Residue swaps on a two-helix binder for carbon monoxide dehydrogenase subunit G

The target is carbon monoxide dehydrogenase subunit G from Bacillaceae, and the binder is an 81-residue miniprotein.

Target sequence: MLKYGGEYTIKLPREEVWKFITDPHKVVPCVPDLIESNIEGDNRFQVIVKVGIGPVRGKFKLECELSPIEPGAVMAMLIKGGGMGSGVEMNAEVKLSDTDDGTLLKWECEGAISGPIASLGGRLIDNQAKKIIQQVFENLEKAFASV

Starting binder sequence: SREREREREREEEREIYEEILPYLKELLYILRIIRRLLREAIERSGSEELEEELEEIEEEMEETEEEMERIERELRRLASQ

Predicted starting complex, target first:
């Protein structure tokens, strides 16, 4: 079972952060190592990304669906797909709250990998997942600074 | 067709396992060398810190062996399809 989480402080009003993170046109460019993307509506998109984990390198095709659970405050994301003979399913949740000069973003996700990639073990998988997650948030921070 | 797509998916799954297995074999070989060196160092020094390191190495070896056995079972399963 994979579990990750974190929080970030953002110097933008909560509504502006919400509009950004719920818009696939804004979120897709934050995906690292993107090969292809297809935005399928207001809350769904598909990406093909290049991934390297230990001795293997290949492509993952991921379908992502954003769901506003509590508009302005709580969003869920379902990520499903696969690559390199393996499957992945992740469920994420992002919570926004006001701070004195901006927004506190808390996030968590959990899920599973099946197939041969799971055999590489949790250490290699966690290292790559955390690297990807860090890059996503670095790209988001850059995008927020450009607003 | 669905049948050809499933056949290609099984072939890709097999290929990735076949790439991972040599990596785990190399890791296990290296871990055995480290275990031998740690045992020799502990015999000379009696270091409690090195004993803890040895335990960690032995745990990693066991996990690696278990995963290699799992992969070999999966490869047999895919070969029977």
């Amino acid at each position: 079972m994979l579990k990750y989480g974190g929080e970030y402080t953002i110097k933008l009003p909560r509504e502006e952060v919400w509009k950004f993170i719920t818009d696939p046109h804004k979120v897709v460019p934050c995906v690292p190592d993107l090969i292809e993307s297809n935005i399928e509506g207001d809350n769904r998109f598909q990406v093909i990304v290049k991934v390297g984990i230990g001795p293997v390198r290949g492509k993952f095709k991921l379908e992502c669906e954003l769901s506003p659970i509590e508009p302005g405050a709580v969003m869920a994301m379902l990520i499903k797909g696969g690559g390199m003979g393996s499957g992945v399913e992740m469920n994420a949740e992002v919570k926004l709250s006001d701070t004195d000069d901006g927004t506190l973003l808390k996030w968590e996700c959990e899920g599973a990998i099946s197939g041969p990639i799971a055999s590489l073990g949790g250490r290699l998988i966690d290292n790559q997942a955390k690297k990807i997650i860090q890059q996503v948030f670095e790209n988001l921070e850059k995008a927020f600074a450009s607003v | 067709s669905r049948e050809r797509e499933r056949e290609r998916e099984r072939e890709e799954e097999r290929e990735i396992y076949e790439e991972i297995l040599p990596y785990l074999k190399e890791l296990l070989y290296i871990l055995r060398i480290i275990r031998r060196l740690l045992r020799e160092a502990i015999e000379r020094s009696g270091s409690e810190e090195l004993e803890e390191e040895l335990e960690e190495i032995e745990e990693e070896m066991e996990e690696t062996e278990e995963e290699m056995e799992r992969i070999e079972r999966e490869l047999r399963r895919l070969a029977s399809q």

Every structure and every outcome below is computed rather than measured, and no experiment has yet tested whether any of these designs binds.

Problem: The first round starts from the original binder, which the model cannot place dependably on the target, so no contacts can be assigned to its residues. Two swaps are made together: Y23N in helix 1, trading an aromatic ring for a small polar side chain, and E60K in helix 2, turning a negative charge positive. Does the prediction favor the pair?

Solution: No. The modelled interface deteriorates, and the start remains the running best. N23 and K60 have no reliable placement either, so the contacts cannot say why. One possibility is that losing the ring at 23 removes greasy surface the binder could use.

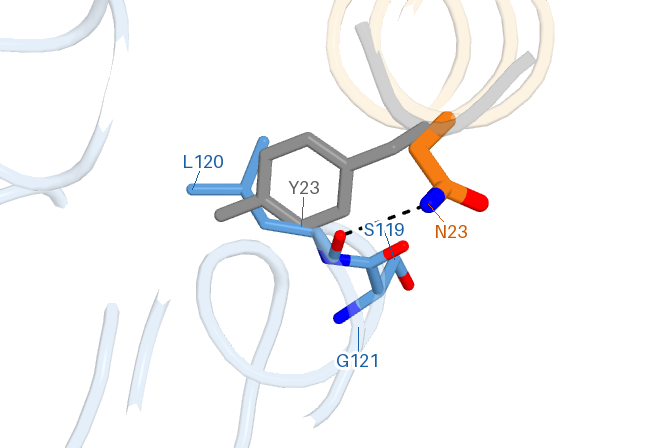
Close-up of Y23N, with the old binder laid onto the new pose: the old side chain is gray, the new one orange, and target residues S119, L120 and G121 blue. The close-ups each come from a single predicted structure, whose polar contacts are dashed; some don't hold up in repeat predictions, and the text doesn't count them.

Problem: From the same start, Y23L replaces the ring in helix 1 with a branched greasy chain, while I71Y puts a ring in helix 2 where isoleucine was. Neither original residue has a known partner on the target. Is this version more likely to bind?

Solution: It is less likely to bind, by the model, and the start is kept. With no trustworthy pose before or after, the result cannot be pinned on either position. Leucine is as greasy as one could ask but lacks tyrosine's flat ring, which may matter.

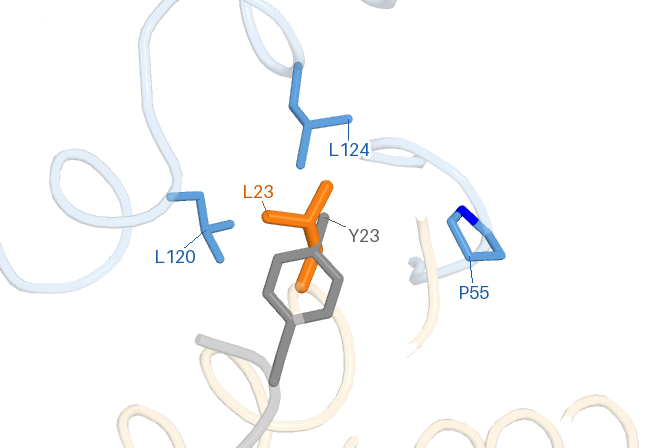
Close-up of Y23L, with target residues P55, L120 and L124.

Problem: Now two glutamates are shortened by one carbon each, with their charge intact: E12D in helix 1 and E67D in helix 2. What either glutamate touches is still unknown. Can so mild a change help?

Solution: This version comes out behind in the prediction, so the start stands. The charge is the same and only the reach differs. As the model still offers no dependable pose, there is no contact to explain the drop.

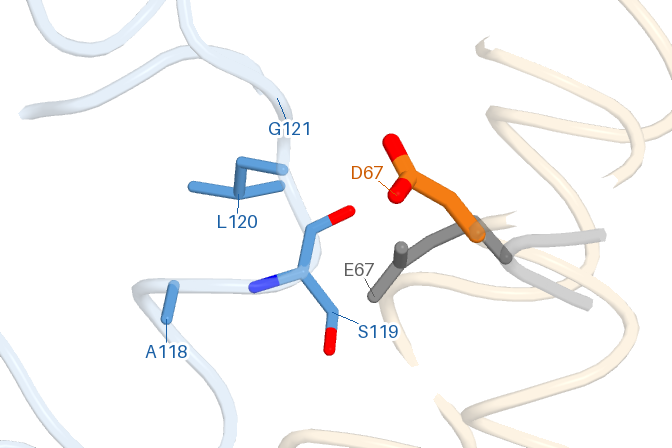
Close-up of E67D, with target residues A118, S119, L120 and G121.

Problem: Four swaps go into the start at once. In helix 1, E13F adds a ring, Y17W enlarges one, and Y23R replaces one with a positive charge; in helix 2, E67K reverses a charge. The old residues have no assigned contacts. Do the larger rings pay off?

Solution: Not in this company: the modelled interface gets worse, and the start is retained. None of the new side chains can be placed with confidence. The added rings and the new positive charges arrive together, so their effects cannot be separated.

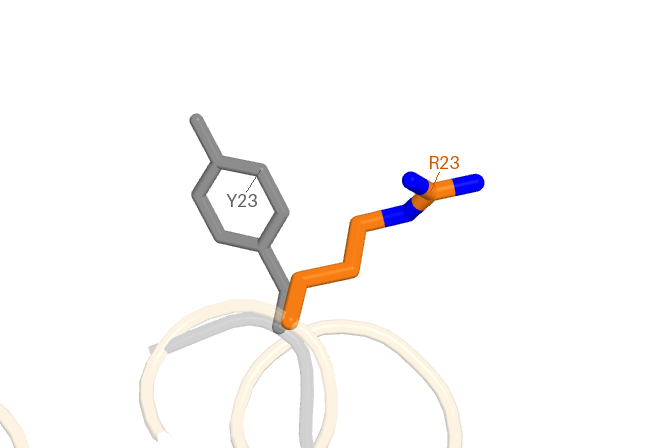
Close-up of Y23R, with the old binder laid onto the new pose and no target residue near enough to be drawn.

Problem: The start next receives E13K, I16Q and Y23F in helix 1 and E49K in helix 2. Y23F only removes a hydroxyl, I16Q turns a greasy side chain polar, and the two lysines reverse charges. Contacts of the old residues remain unknown. How does the set fare?

Solution: It ranks below the start, which is carried on. There is still no reliable pose to read. I16Q may cost greasy surface, but that is a guess, and the result does not condemn F23, which was never tried alone.

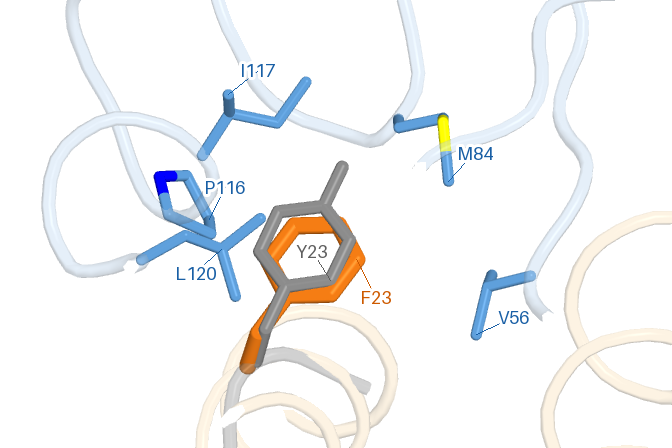
Close-up of Y23F, with the old binder laid onto the new pose and target residues V56, M84, P116, I117 and L120.

Problem: Helix 2 alone is altered this time: E60R replaces a negative charge with a positive one, and I71L exchanges one greasy side chain for another of the same size. Neither old residue has an assigned partner. Does the start lose its place?

Solution: It keeps it, since the new version is less likely to bind, by the model. I71L is the gentler change and E60R the more drastic, so the charge reversal is the likelier cause, though no confident contacts back that up.

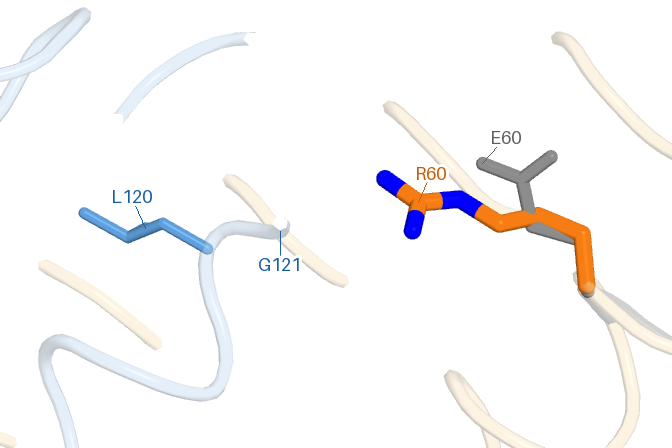
Close-up of E60R, with the old binder laid onto the new pose and target residues L120 and G121.

Problem: E12K reverses a charge in helix 1, and E60I swaps a charge for a greasy side chain in helix 2. Both act on the start, whose contacts are still unresolved. Is a less acidic binder preferred?

Solution: Not in this form. The pair comes out behind in the prediction, and the start continues. Neither K12 nor I60 settles into a dependable position, so the contacts leave the cause open.

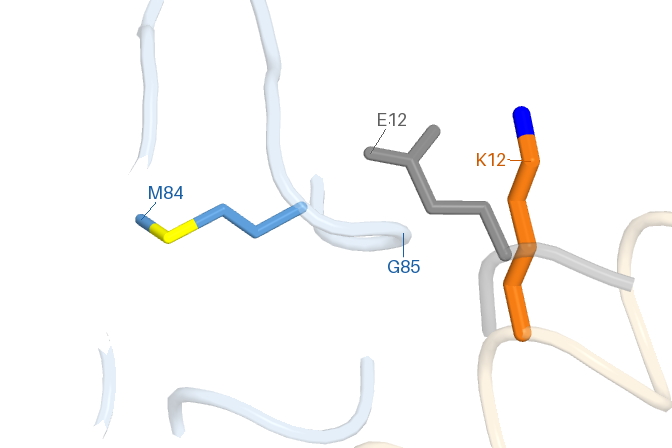
Close-up of E12K, with target residues M84 and G85.

Problem: Four swaps again enter the start: Y23F and I30R in helix 1, E60H and R70H in helix 2. The ring at 23 loses its hydroxyl, 30 gains a charge, and 60 and 70 become histidines. No old contact is known. What does the model make of them?

Solution: The modelled interface improves greatly, and all four swaps pass into a new running best. A dependable pose appears. F23 lies against the target's P55, L120 and L124, H60 rests on R123, H70 only grazes S119, and R30 has no steady contact. A ring without a hydroxyl plausibly suits that greasy patch, but the four swaps share the credit.

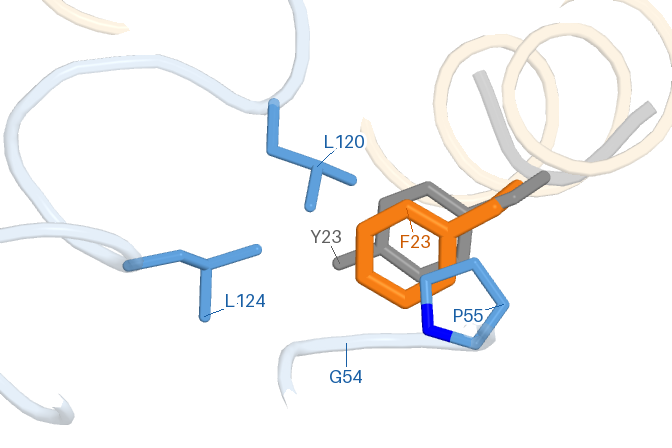
Close-up of Y23F, with target residues G54, P55, L120 and L124.

Problem: In this new running best, I16 in helix 1 nestles against the target's V56, M84 and P116. In helix 2, H60 lies on R123, E67 hydrogen-bonds to S119, and L50 has no steady contact. The swaps are I16G, L50D, H60S and E67N. Which contacts survive?

Solution: The modelled interface deteriorates, and the running best is unchanged. G16 keeps only a faint touch on P116, and S60 only a faint one on R123. N67 still reaches S119, now bonding to its backbone. Elsewhere, E12 loses M84 and G85, and E63 loses its salt bridge with R123. Glycine has no side chain to fill the greasy pocket, which probably contributes.

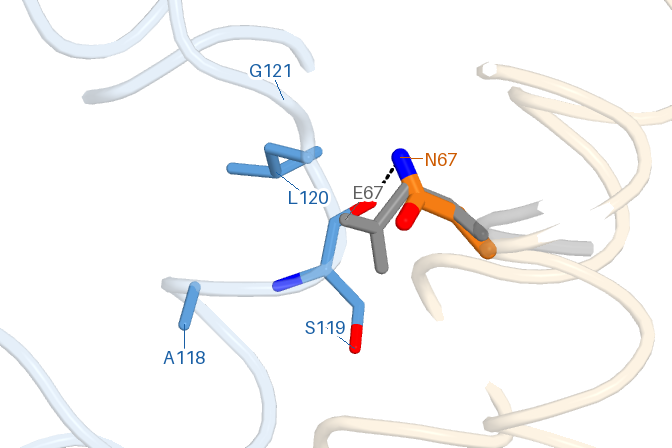
Close-up of E67N, with target residues A118, S119, L120 and G121.

Problem: The running best is given I16V and I34R, both in helix 1. I16 still packs against V56, M84 and P116, and I34 has no steady contact. Valine is one carbon smaller than isoleucine; arginine brings a charge. Is this a small change or a large one?

Solution: A large one: the pair falls far behind in the prediction, and the running best stays. The confident pose disappears, so no new contacts can be read. Valine is still greasy, which makes the new charge at 34 a suspect, but this round cannot separate the two.

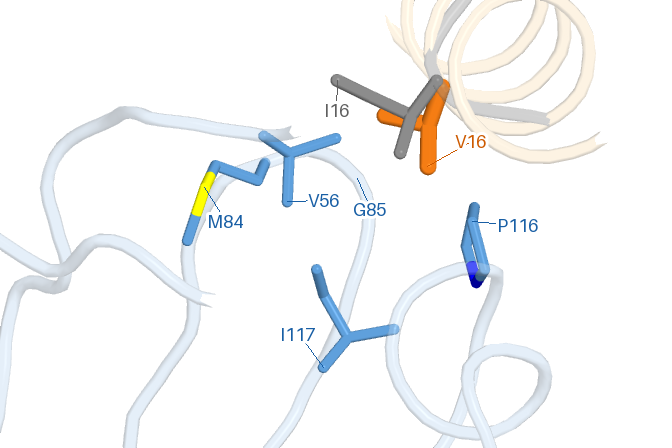
Close-up of I16V, with the variant laid onto the earlier design's pose and target residues V56, M84, G85, P116 and I117.

Problem: I16V returns, now beside E19L in helix 1. Position 16 is as before, and E19 lies along the target's V56. Leucine would swap a charge for a greasy side chain facing a greasy neighbor. Does that help?

Solution: This version is much less likely to bind, by the model, and is dropped. The dependable pose is lost once more. On paper, leucine beside V56 looks sensible, so the contacts do not explain the failure, and neither swap can be blamed alone.

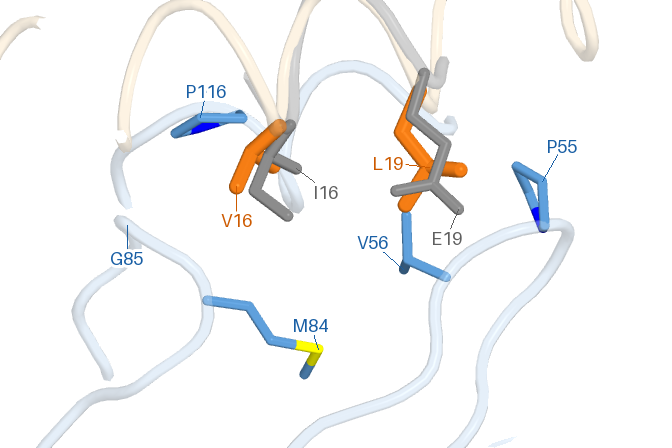
Close-up of I16V and E19L, with the variant laid onto the earlier design's pose and target residues P55, V56, M84, G85 and P116.

Problem: E19L is tried again, this time with isoleucine kept at 16 and with E67A in helix 2. E19 lies on V56, while E67 holds a hydrogen bond to S119 that alanine cannot make. Is the trade worthwhile?

Solution: By the model, yes. The pair comes out ahead and becomes the running best. L19 merely brushes P55 and A67 merely brushes S119, yet F23 now also reaches G54. Two direct contacts weaken, so the gain is not plainly explained; removing two negative charges from a very acidic binder may play a part.

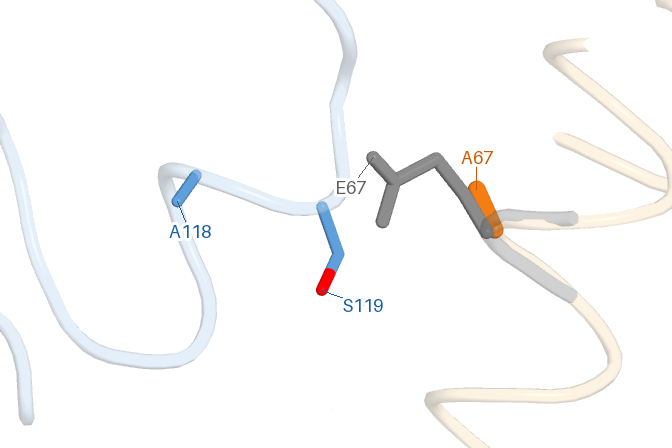
Close-up of E67A, with target residues A118 and S119.

Problem: In the running best, E13 rests on P116, F23 covers G54, P55, L120 and L124, E56 grazes R123, and I71 sits against S119. The swaps are E13Y and F23Y in helix 1, E56D and I71R in helix 2. Can the interface absorb them?

Solution: It cannot, as modelled: the prediction drops sharply, the confident pose vanishes, and the running best is kept. F23Y returns a polar hydroxyl to a ring in a largely greasy patch, and that may hurt. I71R and E13Y are equally open to suspicion.

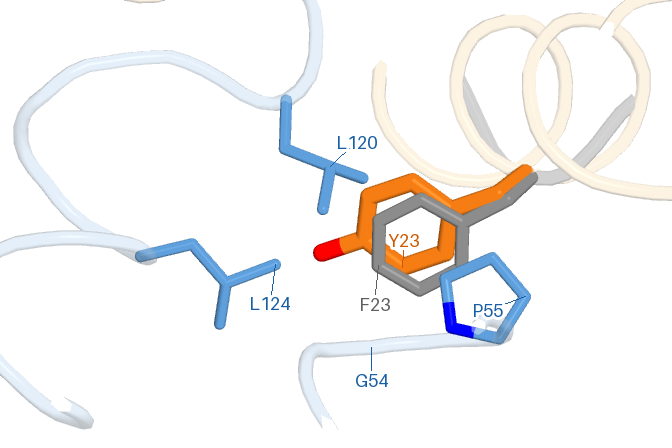
Close-up of F23Y, with the variant laid onto the earlier design's pose and target residues G54, P55, L120 and L124.

Problem: E56D is tested again in different company: R14M in helix 1, and E66R and E72R in helix 2. E56 grazes the target's R123, while 14, 66 and 72 have no steady contact. Where does this leave the design?

Solution: Ahead. The modelled interface improves, and all four swaps are carried forward. D56 now forms a salt bridge with R123, a natural match of opposite charges that likely helps. The other three still touch nothing steadily, though their influence cannot be excluded.

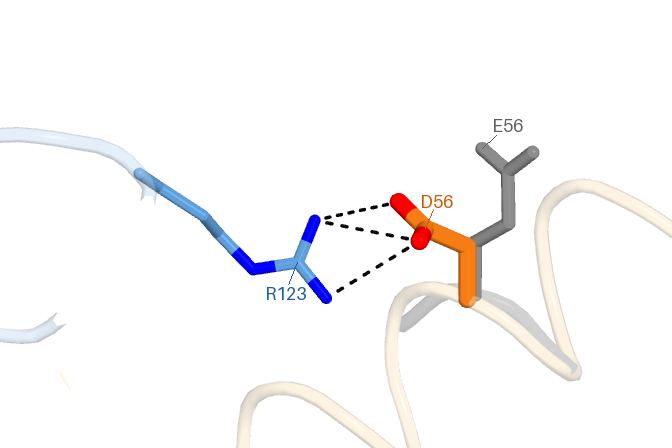
Close-up of E56D, with target residue R123.

Problem: If aspartate serves at 56, would it serve nearby in helix 2? E59D and E63D are added to the running best. E63 already has a salt bridge with R123, and E59 touches it lightly.

Solution: The prediction is essentially level, so the running best is not replaced. D63 keeps its salt bridge and D59 its light touch, but D56 loses its own bridge to R123. Several acids share a single arginine here, so rearranging them may simply bring no net gain.

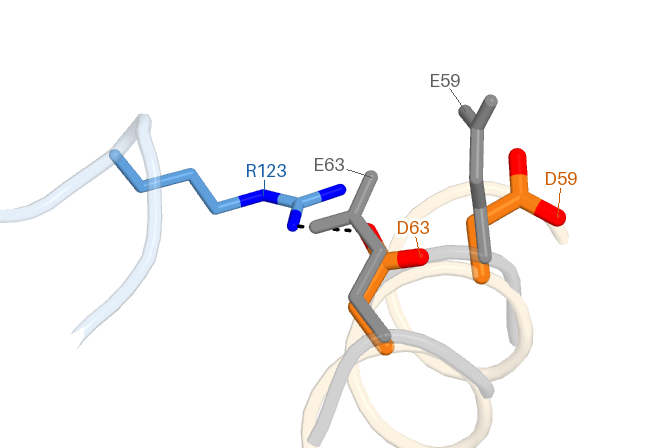
Close-up of E63D and E59D, with target residue R123.

Problem: I16V comes back, paired with L50V in helix 2. I16 packs against V56, M84 and P116, and L50 has no steady contact. Both swaps trim a greasy side chain. Does valine do any better here?

Solution: It does: this version is more likely to bind, by the model, and becomes the running best. V16 holds the same three target residues, and V50 still touches none. The contacts therefore show that valine is tolerated at 16, not why the design gains.

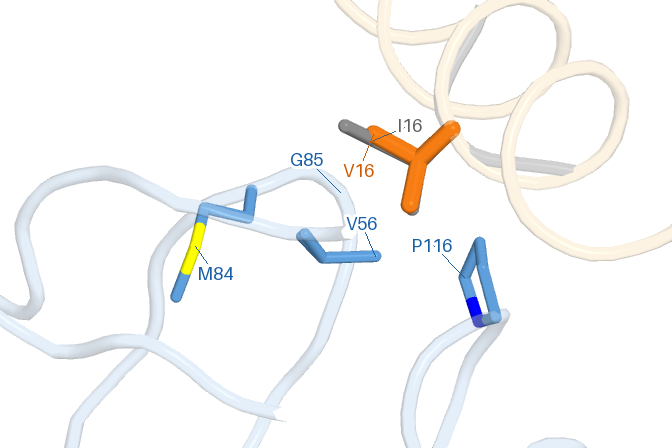
Close-up of I16V, with target residues V56, M84, G85 and P116.

Problem: I20 in helix 1 lies against the target's V56, P116 and L120, and D56 holds its salt bridge with R123. The swaps are I20M, greasy but more flexible, and D56N, similar in size but uncharged. What follows?

Solution: The modelled interface deteriorates badly, and the running best stays. M20 keeps all three partners, but N56 only skims R123. E59 picks up a salt bridge with R123 and H70 a hydrogen bond to S119, while F23 loses L120. Losing the charge at 56 is a likely factor, though M20 may share the blame.

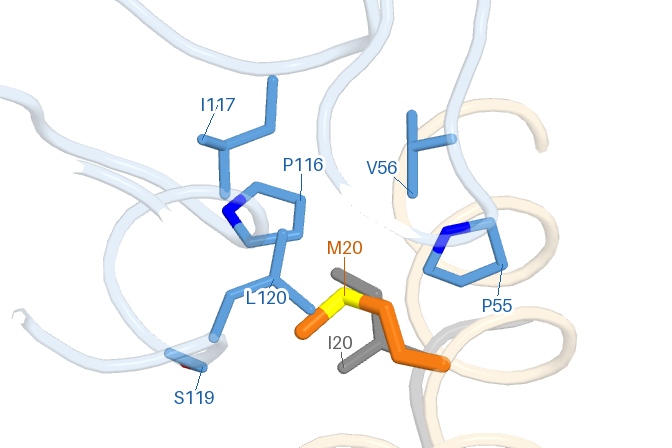
Close-up of I20M, with target residues P55, V56, P116, I117, S119 and L120.

The overall best is the design carrying I16V and L50V on top of the earlier accepted swaps. It is predicted to be far better than the start, with a confident modelled interface.

Final binder sequence: SREREREREREEEMEVYELILPFLKELLYRLRIIRRLLREAIERSGSEEVEEELEDIEEHMEETERAMEHIRRELRRLASQ

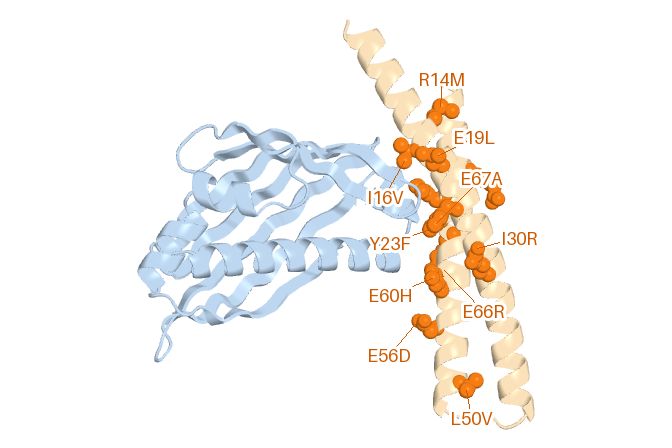
The whole final complex, with the target pale blue, the binder pale orange, and the side chains that differ from the start shown as orange spheres.

What this target wants, as far as the predictions go, is a greasy face on helix 1 and negative charge on helix 2. On helix 1, they favor phenylalanine at 23, against G54, P55, L120 and L124; asparagine, leucine, arginine and tyrosine there all appear in weaker designs, though always with other swaps. Position 16 suits a compact greasy side chain facing V56, M84 and P116: isoleucine and valine both work, valine only in some backgrounds, while glycine loses most of the contact. Isoleucine at 20 is the safer choice beside V56, P116 and L120. Y17 and E13 add contact with P116, and E12 with M84 and G85.

On helix 2, the predictions favor acids at 56 and 63 to pair with the target's R123, with H60 resting on the same arginine. Isoleucine at 71 sits well against S119. The things to avoid are an uncharged side chain at 56, glycine at 16 and, more tentatively, arginine at 71, since each was tested only alongside other changes. The same swap can also fail in one background and succeed in another, as I16V, E19L and E56D all do, so a single poor result is weak evidence against a residue.